Designing a minibinder against malonic semialdehyde reductase

A phenylalanine projects from a helix of bacterial malonic semialdehyde reductase, offering an aromatic ring to an approaching binder. The site around it includes methionines, a glutamate and a loop rich in proline and other small residues.

Target sequence: MRRLCLLFTHEEITLNITTAIETRRSFRQFDPNHEISEAEIERLIALTMLSPTPGNTQPWRFVVVRDAALRNYIRAAASGQAQVTDASVLIILTADLSAWRTEPERYARTTGPEMSKILAKSMTDFYKDREWLQRDDAMKSTGLAAMTLMLAAKELGYESCPMGGFDIDAVGRLINLPSDHVISMFVTIGKPVADAYPRGGQLPIEEVVVRDRFA

Starting minibinder, 71 residues: NFDSSEPLDGDGFEFFMVRALRQILSDVKNGEKTEEEQESIKKFLKRKQAAGFFRSSESKKLVREILKLLS

Predicted structure:
Amino acid sequence: MRRLCLLFTHEEITLNITTAIETRRSFRQFDPNHEISEAEIERLIALTMLSPTPGNTQPWRFVVVRDAALRNYIRAAASGQAQVTDASVLIILTADLSAWRTEPERYARTTGPEMSKILAKSMTDFYKDREWLQRDDAMKSTGLAAMTLMLAAKELGYESCPMGGFDIDAVGRLINLPSDHVISMFVTIGKPVADAYPRGGQLPIEEVVVRDRFA
Amino acid sequence: NFDSSEPLDGDGFEFFMVRALRQILSDVKNGEKTEEEQESIKKFLKRKQAAGFFRSSESKKLVREILKLLS
Repeated sequence: MRRLCLLFTHEEITLNITTAIETRRSFRQFDPNHEISEAEIERLIALTMLSPTPGNTQPWRFVVVRDAALRNYIRAAASGQAQVTDASVLIILTADLSAWRTEPERYARTTGPEMSKILAKSMTDFYKDREWLQRDDAMKSTGLAAMTLMLAAKELGYESCPMGGFDIDAVGRLINLPSDHVISMFVTIGKPVADAYPRGGQLPIEEVVVRDRFA
Repeated sequence: NFDSSEPLDGDGFEFFMVRALRQILSDVKNGEKTEEEQESIKKFLKRKQAAGFFRSSESKKLVREILKLLS
């Protein structure tokens, strides 16, 4: 409680990574009148784009939803959950399943035009005909981006809520989702007006750690 | 299982680089490159090698092997 209250002061307090991880919660009640600036959104996305991603393919797309009417329709598709409308911003993370083959030289452009073509061919040959891997790596990338985004939100004095409980097809229609994208999750970002629910508890570490091999 | 993984950590260039160099080596060994293509490969790899582009022991080994075959 006290460490969380300290994180909401306007003083120059540097948030360390351990505290950010320990205090990150899924907040469901946000100040509906707090506005997040475009500069803050751009900063959040710039930090999030530093997430690791296979082949530097960056398959994450950030649908930044500010339009109040659209947010209301999306809220209806998300079981009426208030954070969808009441957070300062709604971000819908999608995975571009074609990113691995879309101008793939650009992902290695710092190596120069000849090497970037060589690397792009090597990468596209690797992914070709492996639709399961194209999807798995794109969705892994959005998961890494989502966690980065939520921690970046805390750095800027915000809290967040990751959400997976929504009508996927309805939301896809509302945002004109391309046929080669899949929706990963929502992330709502804002200023909380109530505590997050307490953690449900962690499994024992012995249950989730395997030493070398499964039995 | 070769199909299950690609490194997540942003070292994807090394993984795909080594794959590319192995393909070039195979193509040269199997006579799949014309004299003109061989000279282009040789010039390109020497230029990149001189620039210190190849950092891993595996990529350095593959480049040396290719250049030896094209010498």

All structures and binding changes here are computed predictions, not laboratory measurements.

At the start, the binder's first helix sets Phe15, Phe16 and Arg19 against that ring, target Phe126. Binder Met17, Phe44, Lys48 and Phe53 gather around target Met115, and binder Arg47 forms a salt bridge with target Glu114. Each step makes one swap in the current lead, the best binder so far.

1. What does p.Glu6Trp do in the binder's opening loop? Predicted affinity is about unchanged, so Glu6 stays. Neither side chain holds a steady contact. The binder shifts, its Leu8 making a backbone hydrogen bond with target Thr53 and its Phe13 reaching target Thr111, but these additions bring no net benefit.

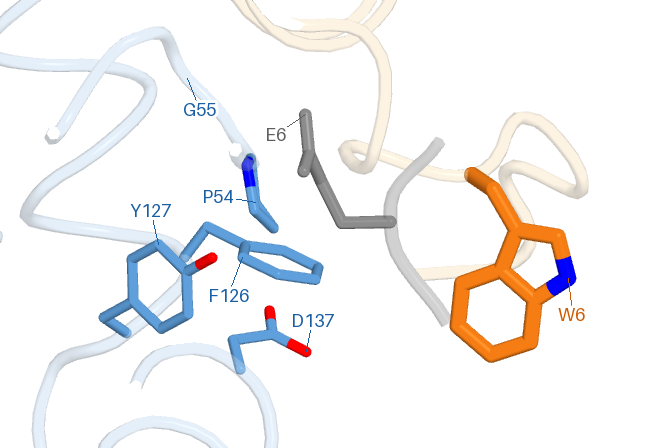
The p.Glu6Trp swap, with the old side chain gray, the new one orange, and target residues including Phe126, Tyr127 and Asp137 blue. Here and below, any dashes link polar atoms that lie close in one sampled model; only those that persist from model to model count as bonds in the text.

2. How does p.Phe53Arg fare, exchanging a ring for a charge? It scores level with the current lead and is set aside. This loop position still touches target Thr111 but leaves target Met115, and binder Lys48 loses its hydrogen bond to the target Thr111 backbone. Those contacts appear dispensable in this setting.

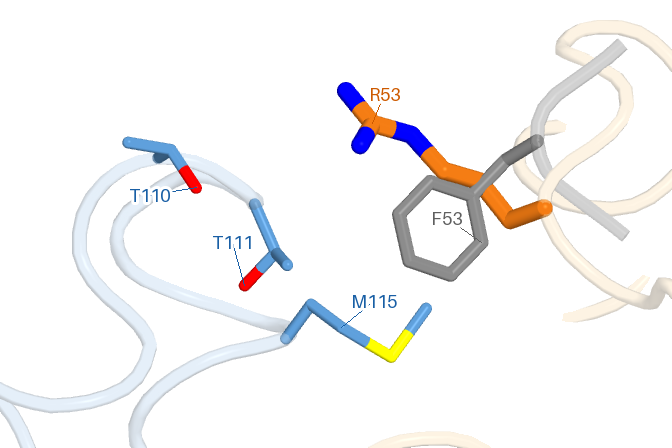
The p.Phe53Arg swap beside target Thr110, Thr111 and Met115.

3. What comes of p.Glu6Tyr? The predicted effect is neutral, and Glu6 remains. Unlike glutamate, the tyrosine lies against target Phe126 and Asp137 and hydrogen-bonds to target Tyr127 and Asp137. These contacts look useful, so they do not explain the flat result.

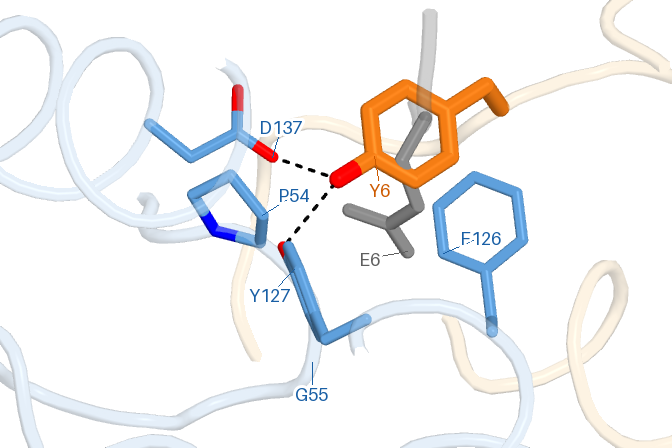
The p.Glu6Tyr swap with target Phe126, Tyr127 and Asp137.

4. What happens with p.Phe44Leu in the binder's second helix? It is predicted to boost binding and becomes the current lead. Leucine keeps the contacts with target Glu114 and Met115 while giving up target Ile118. A smaller hydrophobic side chain may fit more comfortably against this helix, even though it reaches less of it.

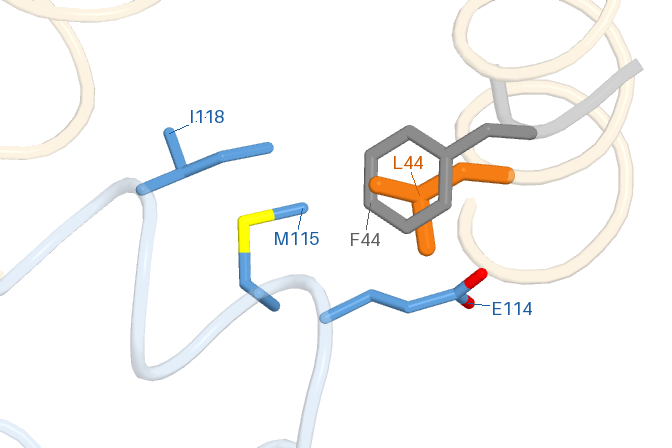
The p.Phe44Leu swap facing target Glu114, Met115 and Ile118.

5. Does p.Phe2Asp, near the binder's amino terminus, make a difference? The prediction is about even, so Phe2 stays. Neither residue engages the target steadily, which may explain the indifference to such different chemistry. Binder Phe54 leaves target Met115 at no evident cost.

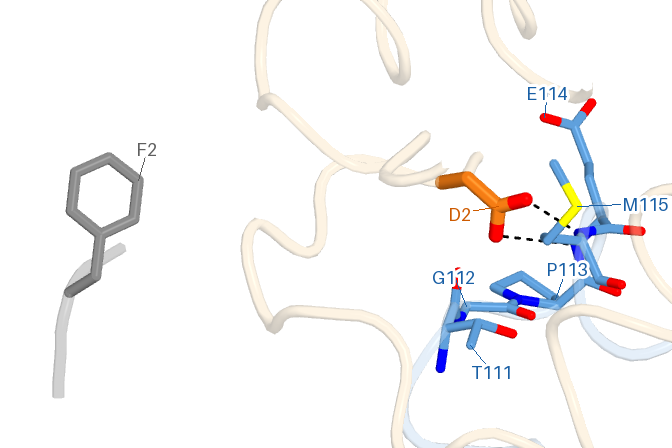
The p.Phe2Asp swap near target Thr111 through Met115, with the old binder laid onto the new pose.

6. How does the design respond to p.Phe16Ser in its first helix? Predicted affinity decreases sharply, and Phe16 is kept. The backbone hydrogen bond to target Ser122 survives, but the ring's packing against target Ser122, Met123 and Phe126 disappears. Small, polar serine probably leaves this largely hydrophobic patch uncovered.

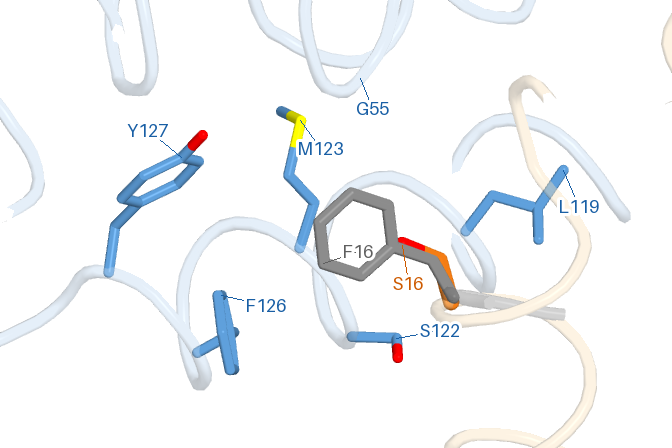
The p.Phe16Ser swap among target Leu119, Ser122, Met123 and Phe126.

7. What if p.Gly10His adds a side chain to the opening loop? Predicted binding hardly moves, and the swap is dropped. Glycine only grazes target Thr53 and Asn56, and histidine finds no lasting partner. The binder also shifts, and its Phe54 loses touch with target Met115.

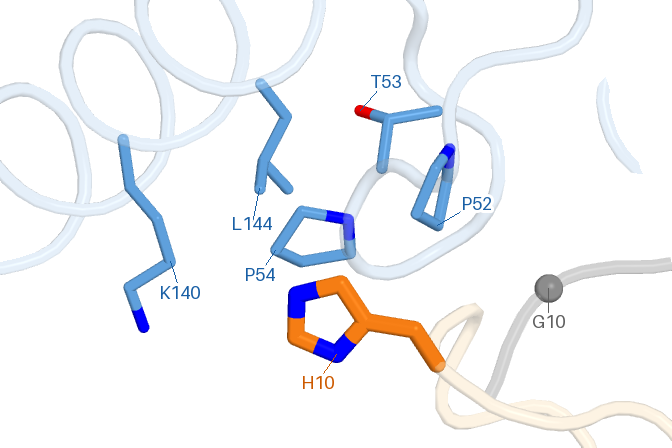
The p.Gly10His swap near target Pro52, Thr53 and Pro54, with the old binder laid onto the new pose.

8. What about a smaller residue there, with p.Gly10Ser? It roughly ties with the current lead, so Gly10 remains. Serine gives up glycine's faint contacts and makes no steady ones, suggesting that the position contributes little in this arrangement of the loop.

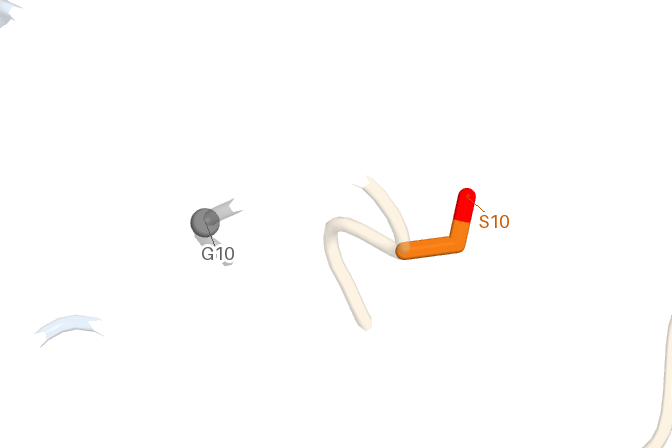
The p.Gly10Ser swap, with the old binder laid onto the new pose and no target residue close enough to draw.

9. Next door, what does p.Asp11Ile do? It comes out ahead in the prediction and is carried forward. Aspartate has no stable contact, whereas isoleucine rests on target Pro52, Thr53 and Pro54 and forms a backbone hydrogen bond with target Gly55. Proline rings offer nonpolar surface that plausibly suits a branched hydrocarbon. The binder also resettles: its Phe2 and Ser4 pair backbones with target Gly112 and Thr110 respectively, its Leu8 meets target Ala108, and its Phe54 leaves target Met115.

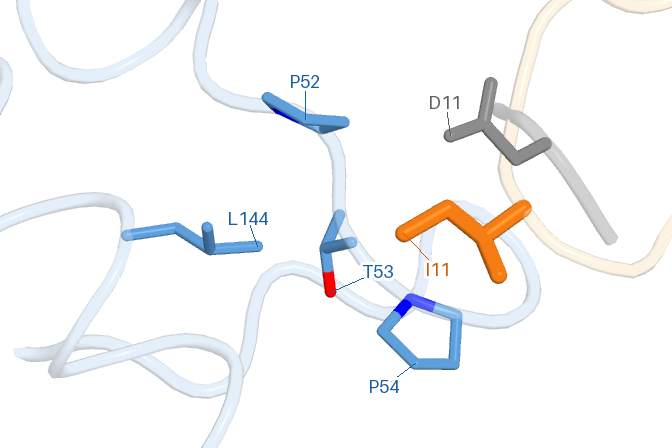
The p.Asp11Ile swap with target Pro52, Thr53, Pro54 and Leu144.

10. With position 2 now touching the target, how does p.Phe2Asp fare? Its predicted effect is again negligible, and Phe2 stays. The ring's contact with target Arg109 goes, while the backbone hydrogen bond with target Gly112 persists. Any contribution from this position may come mainly from its main chain.

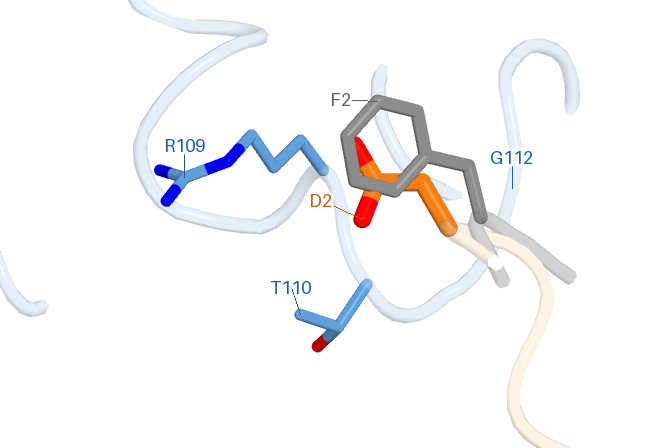
The p.Phe2Asp swap beside target Arg109, Thr110 and Gly112.

11. What does p.Gly10Ser do alongside binder Ile11? The predicted effect is positive, and Ser10 joins the current lead. Glycine has no steady contact here, but serine nestles against target Asn56. Meanwhile binder Phe13 trades target Gly55 and Asn56 for target Leu119. The same swap is neutral in step 8, so Ile11 probably places the loop where a small polar side chain becomes useful.

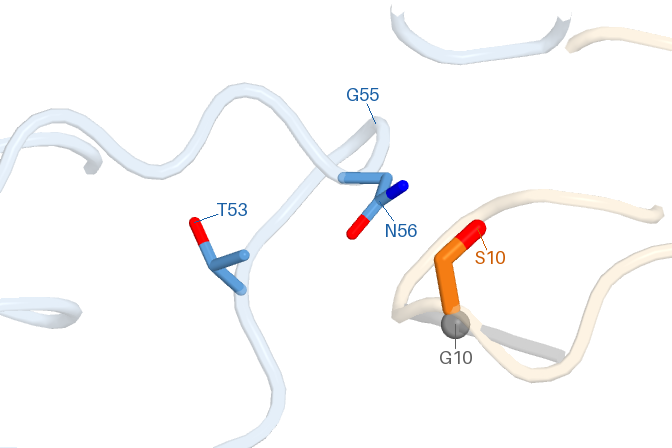
The p.Gly10Ser swap with target Thr53, Gly55 and Asn56.

12. What follows from p.Arg47Met in the second helix? Predicted affinity increases, and Met47 is adopted. The salt bridge with target Glu114 is lost, and methionine makes no steady contact in its place. Elsewhere, binder Ser4 gains a hydrogen bond to the target Thr110 backbone, and binder Phe2 leaves target Arg109. Exposed salt bridges often contribute little because water competes for the charges, but the contacts do not clearly explain the gain.

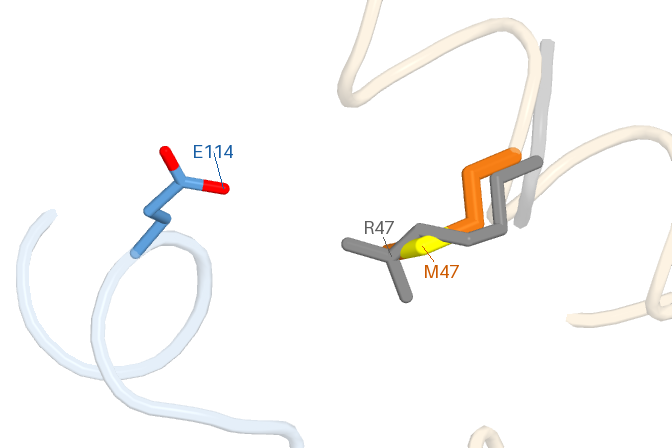
The p.Arg47Met swap opposite target Glu114.

13. How does p.Ser10Asp compare? It scores below the current lead, which keeps Ser10. Aspartate still touches target Asn56, but binder Ser4 loses its newly gained hydrogen bond and binder Phe54 parts from target Met115. A negative charge here may unsettle the loop, with consequences beyond its immediate neighbor.

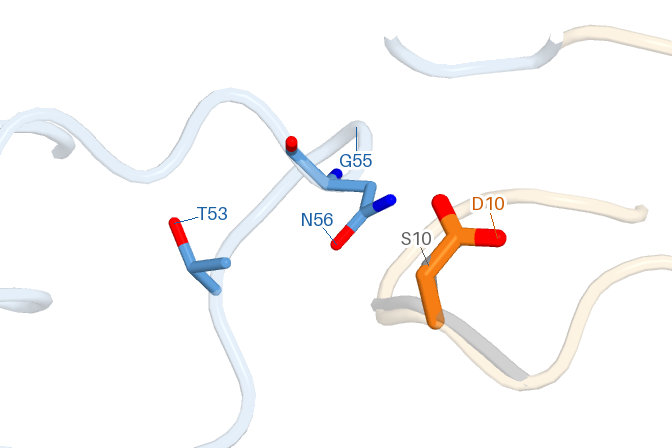
The p.Ser10Asp swap near target Thr53, Gly55 and Asn56.

14. What does a larger ring do in p.Phe53Trp? It is predicted to diminish binding greatly, so Phe53 stays. Both rings contact target Thr111 and Met115. However, binder Asp3 leaves target Gly112, binder Phe54 leaves target Met115, and binder Ser4 loses a hydrogen bond to target Thr110. Since flexible arginine is tolerated in an earlier lead, tryptophan's rigid bulk may be displacing nearby parts of the binder.

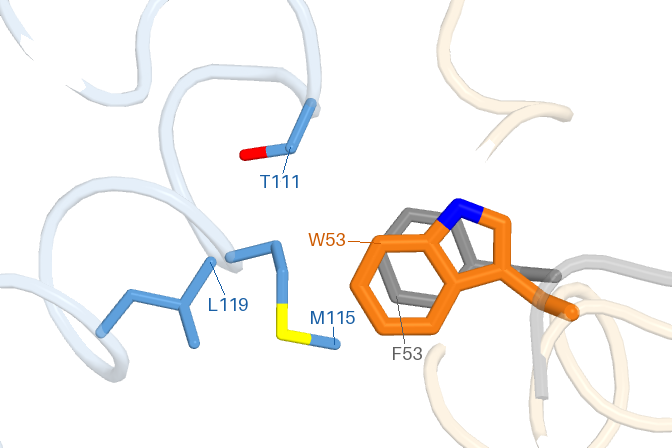
The p.Phe53Trp swap with target Thr111, Met115 and Leu119.

15. What is the effect of p.Leu44Asp? It comes out behind in the prediction, and Leu44 is retained. Aspartate loses target Met115 and stays beside target Glu114, where like charges probably repel. Binder Ser40 gains a hydrogen bond to that glutamate, while binder Ser4 touches target Thr111 but loses its hydrogen bonding to target Thr110. Taken with step 4, this suggests a preference for a medium-sized hydrophobic residue.

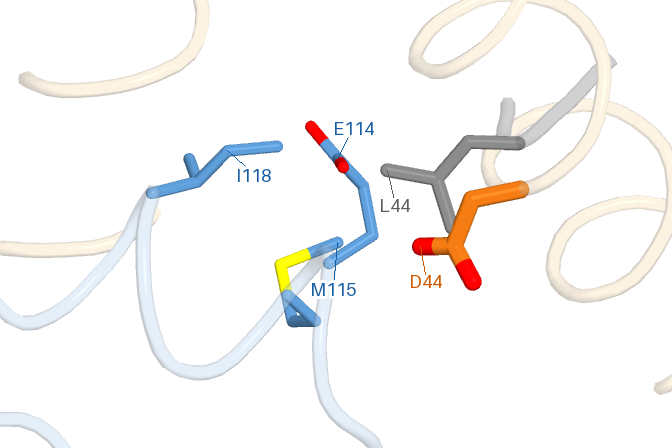
The p.Leu44Asp swap facing target Glu114, Met115 and Ile118.

The best design of the series carries p.Gly10Ser + p.Asp11Ile + p.Phe44Leu + p.Arg47Met. It scores far above the start, and its interface is predicted with confidence.

Final sequence: NFDSSEPLDSIGFEFFMVRALRQILSDVKNGEKTEEEQESIKKLLKMKQAAGFFRSSESKKLVREILKLLS

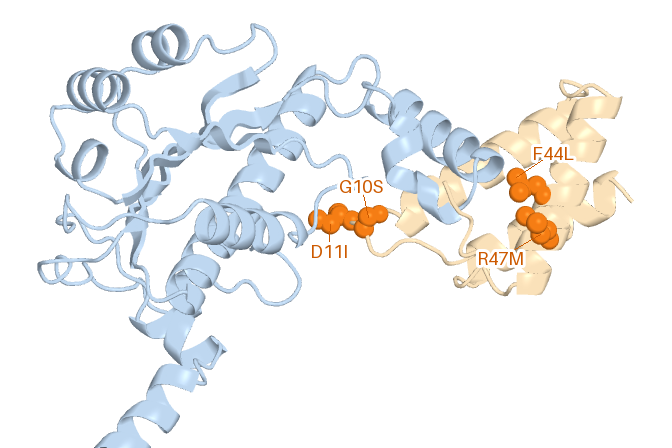
The final complex, with the target pale blue, the binder pale orange and the side chains that differ from the start as orange spheres.

Against this target, the predictions favor hydrophobic coverage of the helical surface. Binder Phe16 is central, meeting target Ser122, Met123 and Phe126, with binder Phe15 and Arg19 also against the target's ring. Around target Met115, where binder Met17, Lys48 and Phe54 also sit, they favor leucine at binder position 44. Phenylalanine serves at position 53, though arginine matches it in the starting design.

Along the target's loop, the predictions favor a branched hydrophobic residue at binder position 11 and, once that is present, serine at position 10. They prefer methionine to the salt-bridging arginine at binder position 47 and are indifferent to the swaps tried at positions 2 and 6. The binder changes they disfavor are serine at 16 and tryptophan at 53, both strongly, and aspartate at 10 or 44.